User: How can a binder grip a site where exposed hydrophobic side chains lie among lysines and open backbone groups? The target is large ribosomal subunit protein eL33 from Pyrococcus abyssi, and the binder is a nanobody.

Target: MRIKGVVLSYRRSKENQHTNVMIIKPLNVNSREEASKLIGRLVIWKSPSGKLLKGKIVRVHGTKGAVRARFEKGLPGQALGDYVEII

Starting nanobody: EVQLVESGGGLVQPGRSLTLSCAASGFTVSTYLMGWYRQAPGKQRELVAAIARTAIAYADSVKGRFTISRDNAKNSIYLQMNSLRPEDTALYYCAAWGILGSSIVAYWGQGTQVTVSS

Reply: It has to cover nonpolar surface without stranding polar groups. Here the target's strand residues V6, L8, I23 and Y83 adjoin loops bearing R11, L27, H61 and K64. All structures and outcomes here are computed predictions, untested by experiment. Numbering is sequential along each chain, not by an antibody scheme.

User: What does T54R/A55V/W97Q do to the nanobody?

Reply: In CDR2, T54 hydrogen-bonds to the target's G81 backbone and A55 touches its Y83; in CDR3, W97 rests against target K25. The variant comes out slightly behind in the prediction. Its placement is uncertain, so contacts cannot explain why.

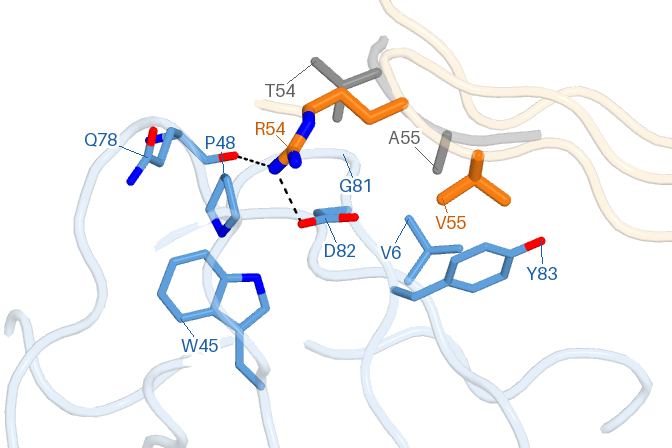
T54R and A55V near target G81, D82 and Y83, with old side chains gray, new ones orange and target residues blue. These views use one predicted model apiece and draw its polar contacts as dashes; the description keeps to bonds found in a majority of the models.

User: And T54R alone?

Reply: Replacing the threonine that bonds to target G81 leaves predicted binding about level. R54 reaches target Q78 and D82 and bonds to the Q78 and G81 backbones. Contacts lost elsewhere, including binder I99 with target I23, may offset that. The start remains the incumbent, the best design so far.

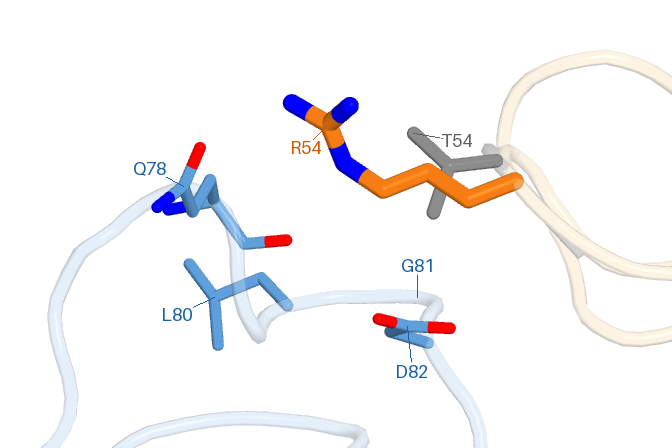
T54R beside target Q78, G81 and D82.

User: What about A57V?

Reply: A57, in CDR2, lies against target Y83 and hydrogen-bonds to it through its own backbone. The prediction is essentially unchanged, so the incumbent stays. Valine meets target K4 and L27 instead, and with other contacts both gained and lost, this looks like an even trade.

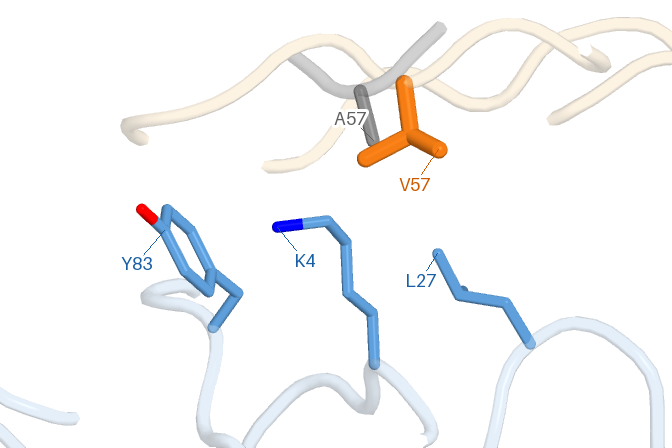
A57V among target K4, L27 and Y83.

User: How does L33Y/A55R/W97E fare?

Reply: L33, in CDR1, nestles among target V6, L8, K25 and L27, while A55 and W97 touch target Y83 and K25 respectively. This is a far poorer predicted binder, with no reliable placement. Making these nonpolar contacts more polar may be responsible, but no replacement is isolated.

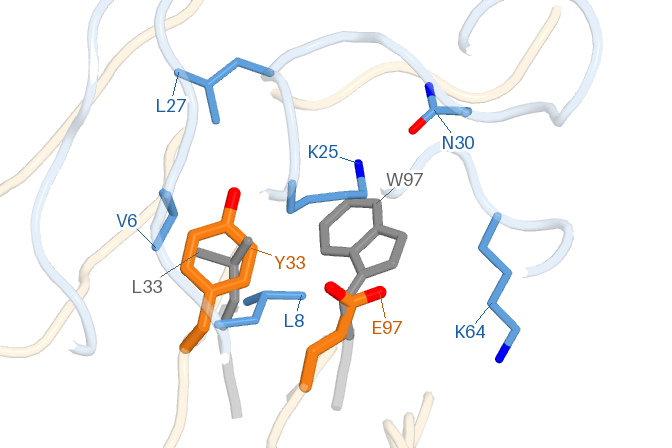
L33Y and W97E near target V6, L8, K25 and L27.

User: And L33Y/T54D/I99Y?

Reply: L33 covers that same patch, T54 bonds to target G81, and CDR3's I99 sits on target L8, S9 and I23. The combination is computed to be strongly unfavorable. No dependable pose emerges; the tyrosines may be too bulky, though the aspartate could also contribute.

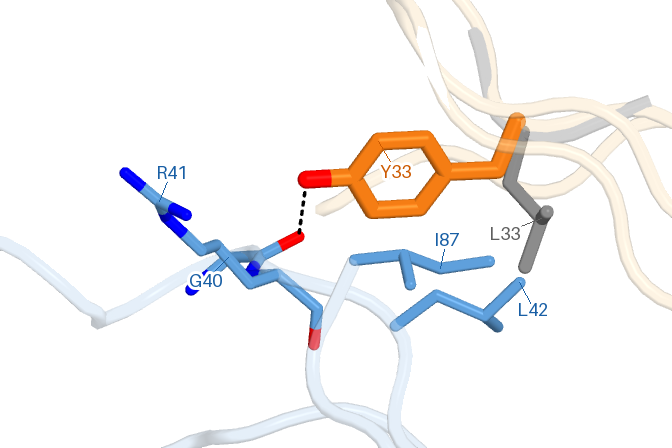
L33Y, with the old binder laid onto the new pose, near target G40, R41, L42 and I87.

User: What happens with T54H/A57L/A106Y?

Reply: T54 and A57 engage target G81 and Y83, and A106 in CDR3 touches target K64. By the model, the variant is less likely to bind. Its position is unresolved. Every replacement adds bulk, so crowding is plausible but cannot be located.

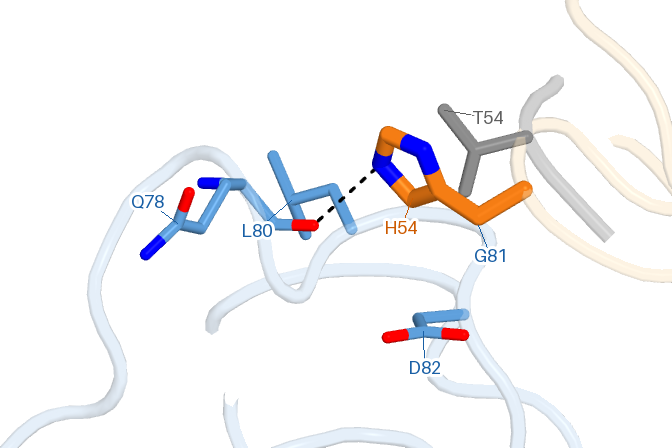
T54H beside target Q78, L80, G81 and D82.

User: What does I104L do?

Reply: I104, in CDR3, leans on the target's loop residues H61, K64 and A66. The variant comes out ahead in the prediction and becomes the incumbent. Leucine keeps only target K64 and A66, so added contacts do not explain the gain. Moving the side chain's branch away from the backbone may ease the fit.

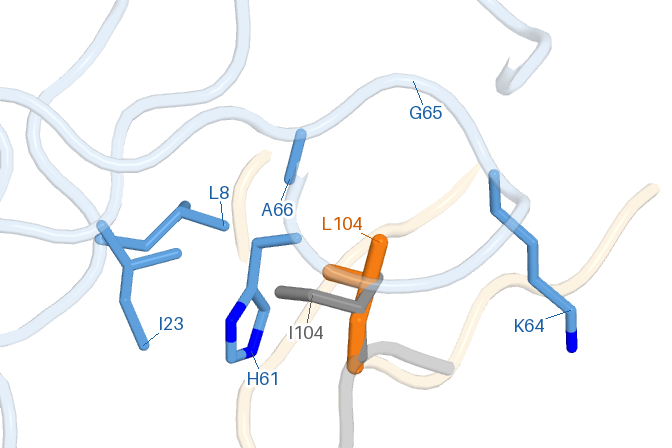
I104L against target H61, K64 and A66.

User: And A106Y on that incumbent?

Reply: The alanine's methyl group touches target K64. Tyrosine there is expected to hurt badly, and the model cannot place the binder with confidence. There may be too little room for a ring, which could also have affected the earlier variant containing it.

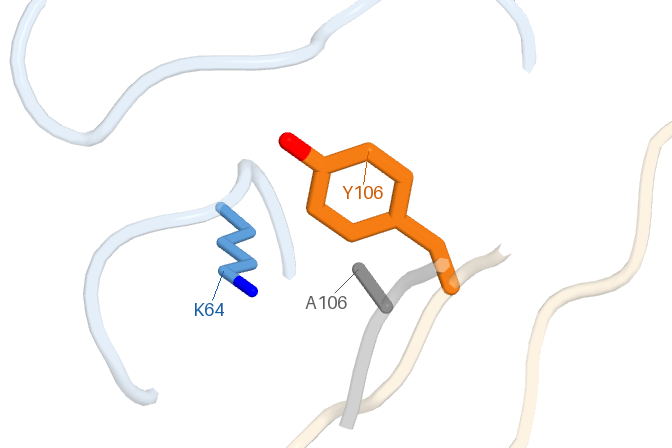
A106Y next to target K64.

User: How does T54R behave with L104 present?

Reply: In this incumbent, T54 hydrogen-bonds to the backbone of target G81 and D82. Arginine makes a poorer predicted binder. It touches target P48 and forms a salt bridge with target D82, but those backbone bonds disappear, and binder L33 loses target L8. The charge pair apparently fails to repay the losses.

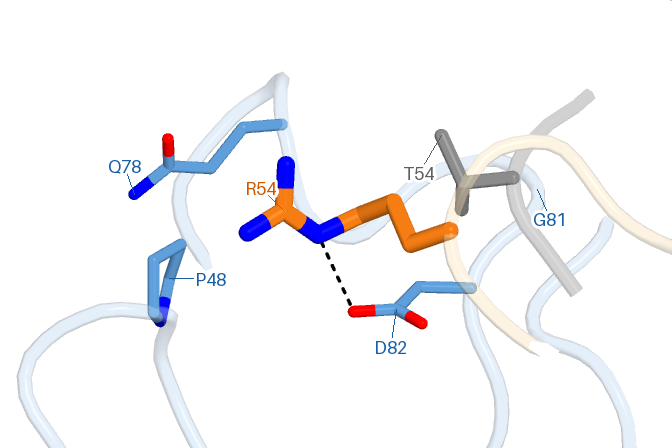
T54R near target P48, G81 and D82.

User: What about L33F?

Reply: L33 still sits among target V6, L8, K25 and L27. The variant falls far behind in the prediction and has no trustworthy pose. Since phenylalanine is also hydrophobic, size and shape probably matter here, consistent with both variants containing L33Y.

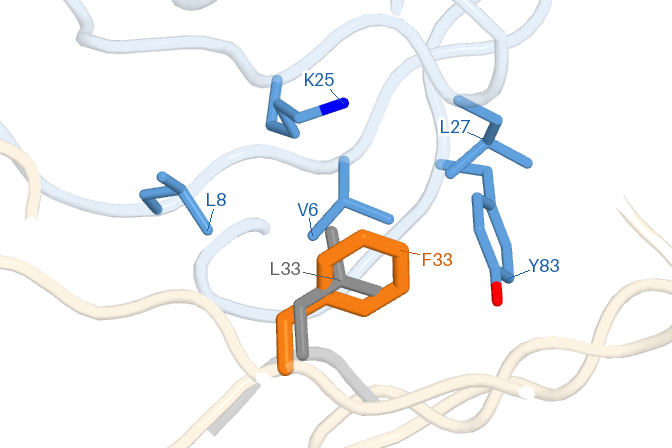
L33F among target V6, L8, K25 and L27.

User: And L104E?

Reply: L104 rests on target K64 and A66. Glutamate is computed to be highly unfavorable, leaving the binding geometry unclear. Although it could in principle pair with the lysine, covering a carboxylate costs hydration, and this spot seems to prefer nonpolar contact.

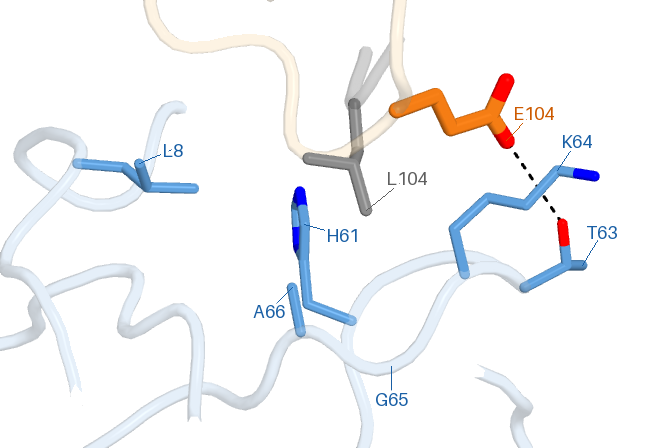
L104E near target H61, K64 and A66.

User: What comes of T54R/A57V/S102G?

Reply: T54 bonds to the target's G81 and D82 backbone, A57 now only grazes its K4 and L27, and the backbone of S102 in CDR3 bonds to its H61. The result is a far better predicted binder and the new incumbent.

R54 lies along target Q78 and D82, bonding to the Q78 and G81 backbones. V57 fits between target K4, L27 and Y83, and G102 keeps the bond to target H61. Target K4 also gains a hydrogen bond to binder Y58's backbone and a salt bridge with binder D60, though binder K63 brings a like charge close.

Neither T54R nor A57V helps alone in the earlier predictions, and S102G is never isolated. The replacements may cooperate, but none can take the credit.

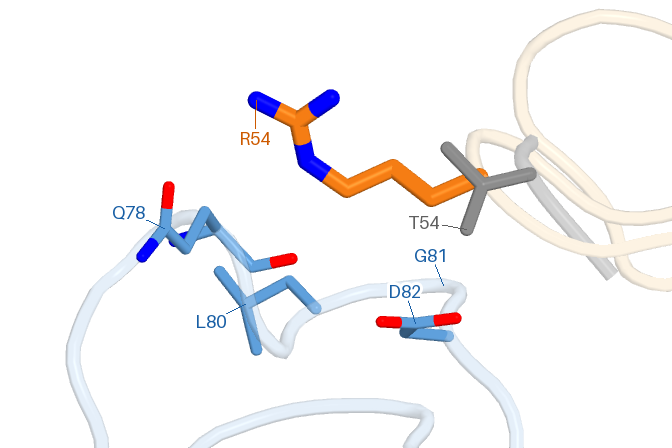
T54R alongside target Q78, L80, G81 and D82.

User: How about A50F/Y58E/A59H?

Reply: Within CDR2, A50 touches target L27, Y58's backbone bonds to target K4, and A59 has no consistent partner. The model makes this variant much less likely to bind. F50 meets target V6 and L27, E58 touches target K4, and H59 finds no lasting contact. The binder shifts, and its L33 loses target K25 and L27. The new ring may act as a wedge, though its effect is not separable.

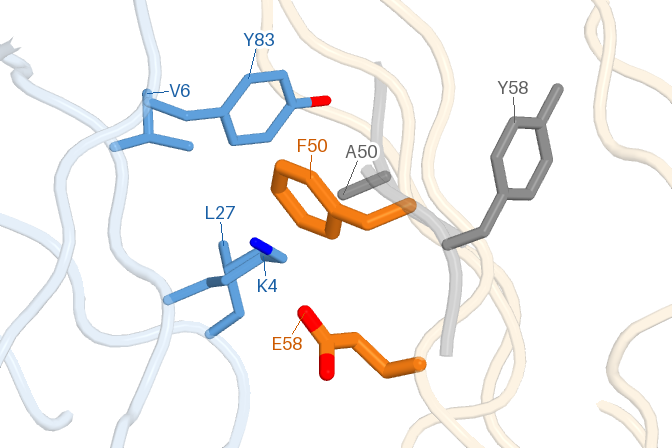
A50F and Y58E near target K4, V6, L27 and Y83.

User: What does L104Q do?

Reply: It replaces the leucine against target K64 and A66, and is expected to hurt greatly. Glutamine leaves both for target L8, while binder V57 loses target Y83 and binder Y58 loses its bond to target K4. Taken with L104E, this suggests that polarity is a problem here even without charge.

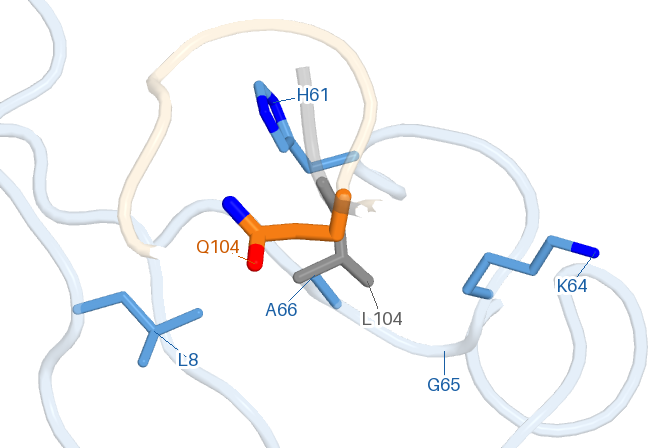
L104Q near target L8, K64 and A66.

User: And G102D?

Reply: G102 holds target H61 through a backbone hydrogen bond. The variant edges slightly ahead in the prediction and becomes the incumbent. Aspartate keeps that bond and adds a salt bridge to target R11, the likely source of the small gain.

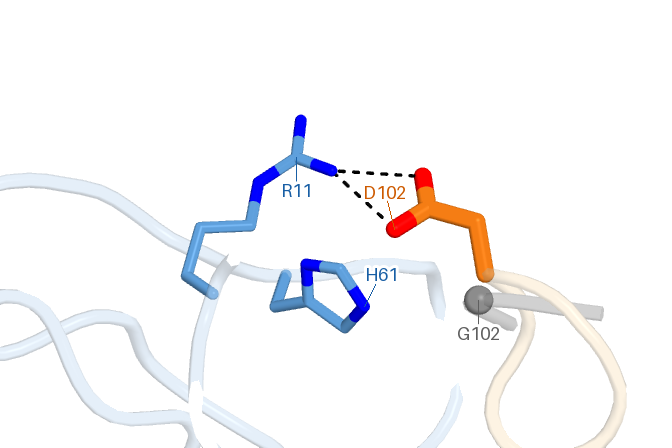
G102D beside target R11 and H61.

User: What about W97Y?

Reply: W97 lies against target K25. Predicted binding stays about the same, so the incumbent keeps tryptophan. Tyrosine preserves the contact and adds a hydrogen bond to target N30, which may merely replace one to water. Either ring seems adequate.

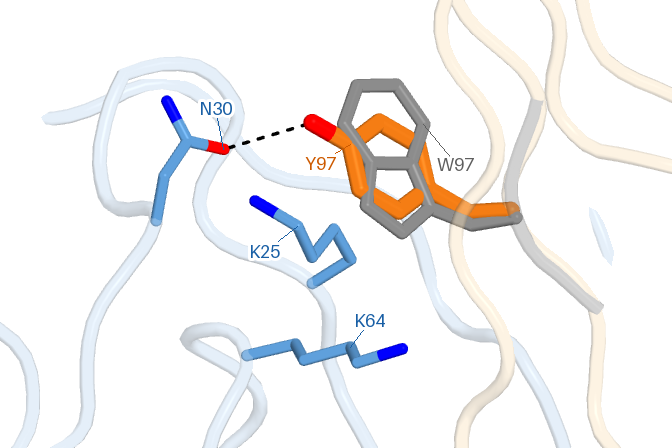
W97Y near target K25, N30 and K64.

User: Which design is best overall?

Reply: The one carrying T54R/A57V/S102D/I104L, a far better predicted binder than the start, with a confidently modelled interface.

Its sequence: EVQLVESGGGLVQPGRSLTLSCAASGFTVSTYLMGWYRQAPGKQRELVAAIARRAIVYADSVKGRFTISRDNAKNSIYLQMNSLRPEDTALYYCAAWGILGDSLVAYWGQGTQVTVSS

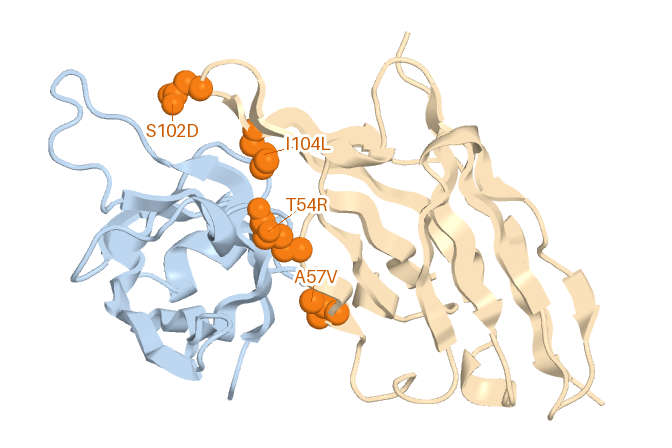
The whole final complex, with the target pale blue, the binder pale orange and side chains that differ from the start as orange spheres.

User: What does this target want from a binder?

Reply: The predictions favor a closely fitted nonpolar center. Binder L33 covers the target's V6, L8, K25 and L27, with binder Y37, L47 and A50 also around that L27 and binder I99 over target L8 and I23. Near target K64, they favor leucine at binder position 104 and a small alanine at 106; against target K25, tryptophan or tyrosine at 97.

Around this center, they favor hydrogen bonds from CDR2 to the target's backbone, and acidic side chains that reach basic ones: binder D60 to target K4 and, for a slight gain, binder D102 to target R11. Binder R54 and V57 are supported only as part of a combination.

The changes to avoid in the binder, by the model, are aromatic rings at 33 or 106, polar side chains at 104, and CDR2 combinations that pull L33 off its hydrophobic patch.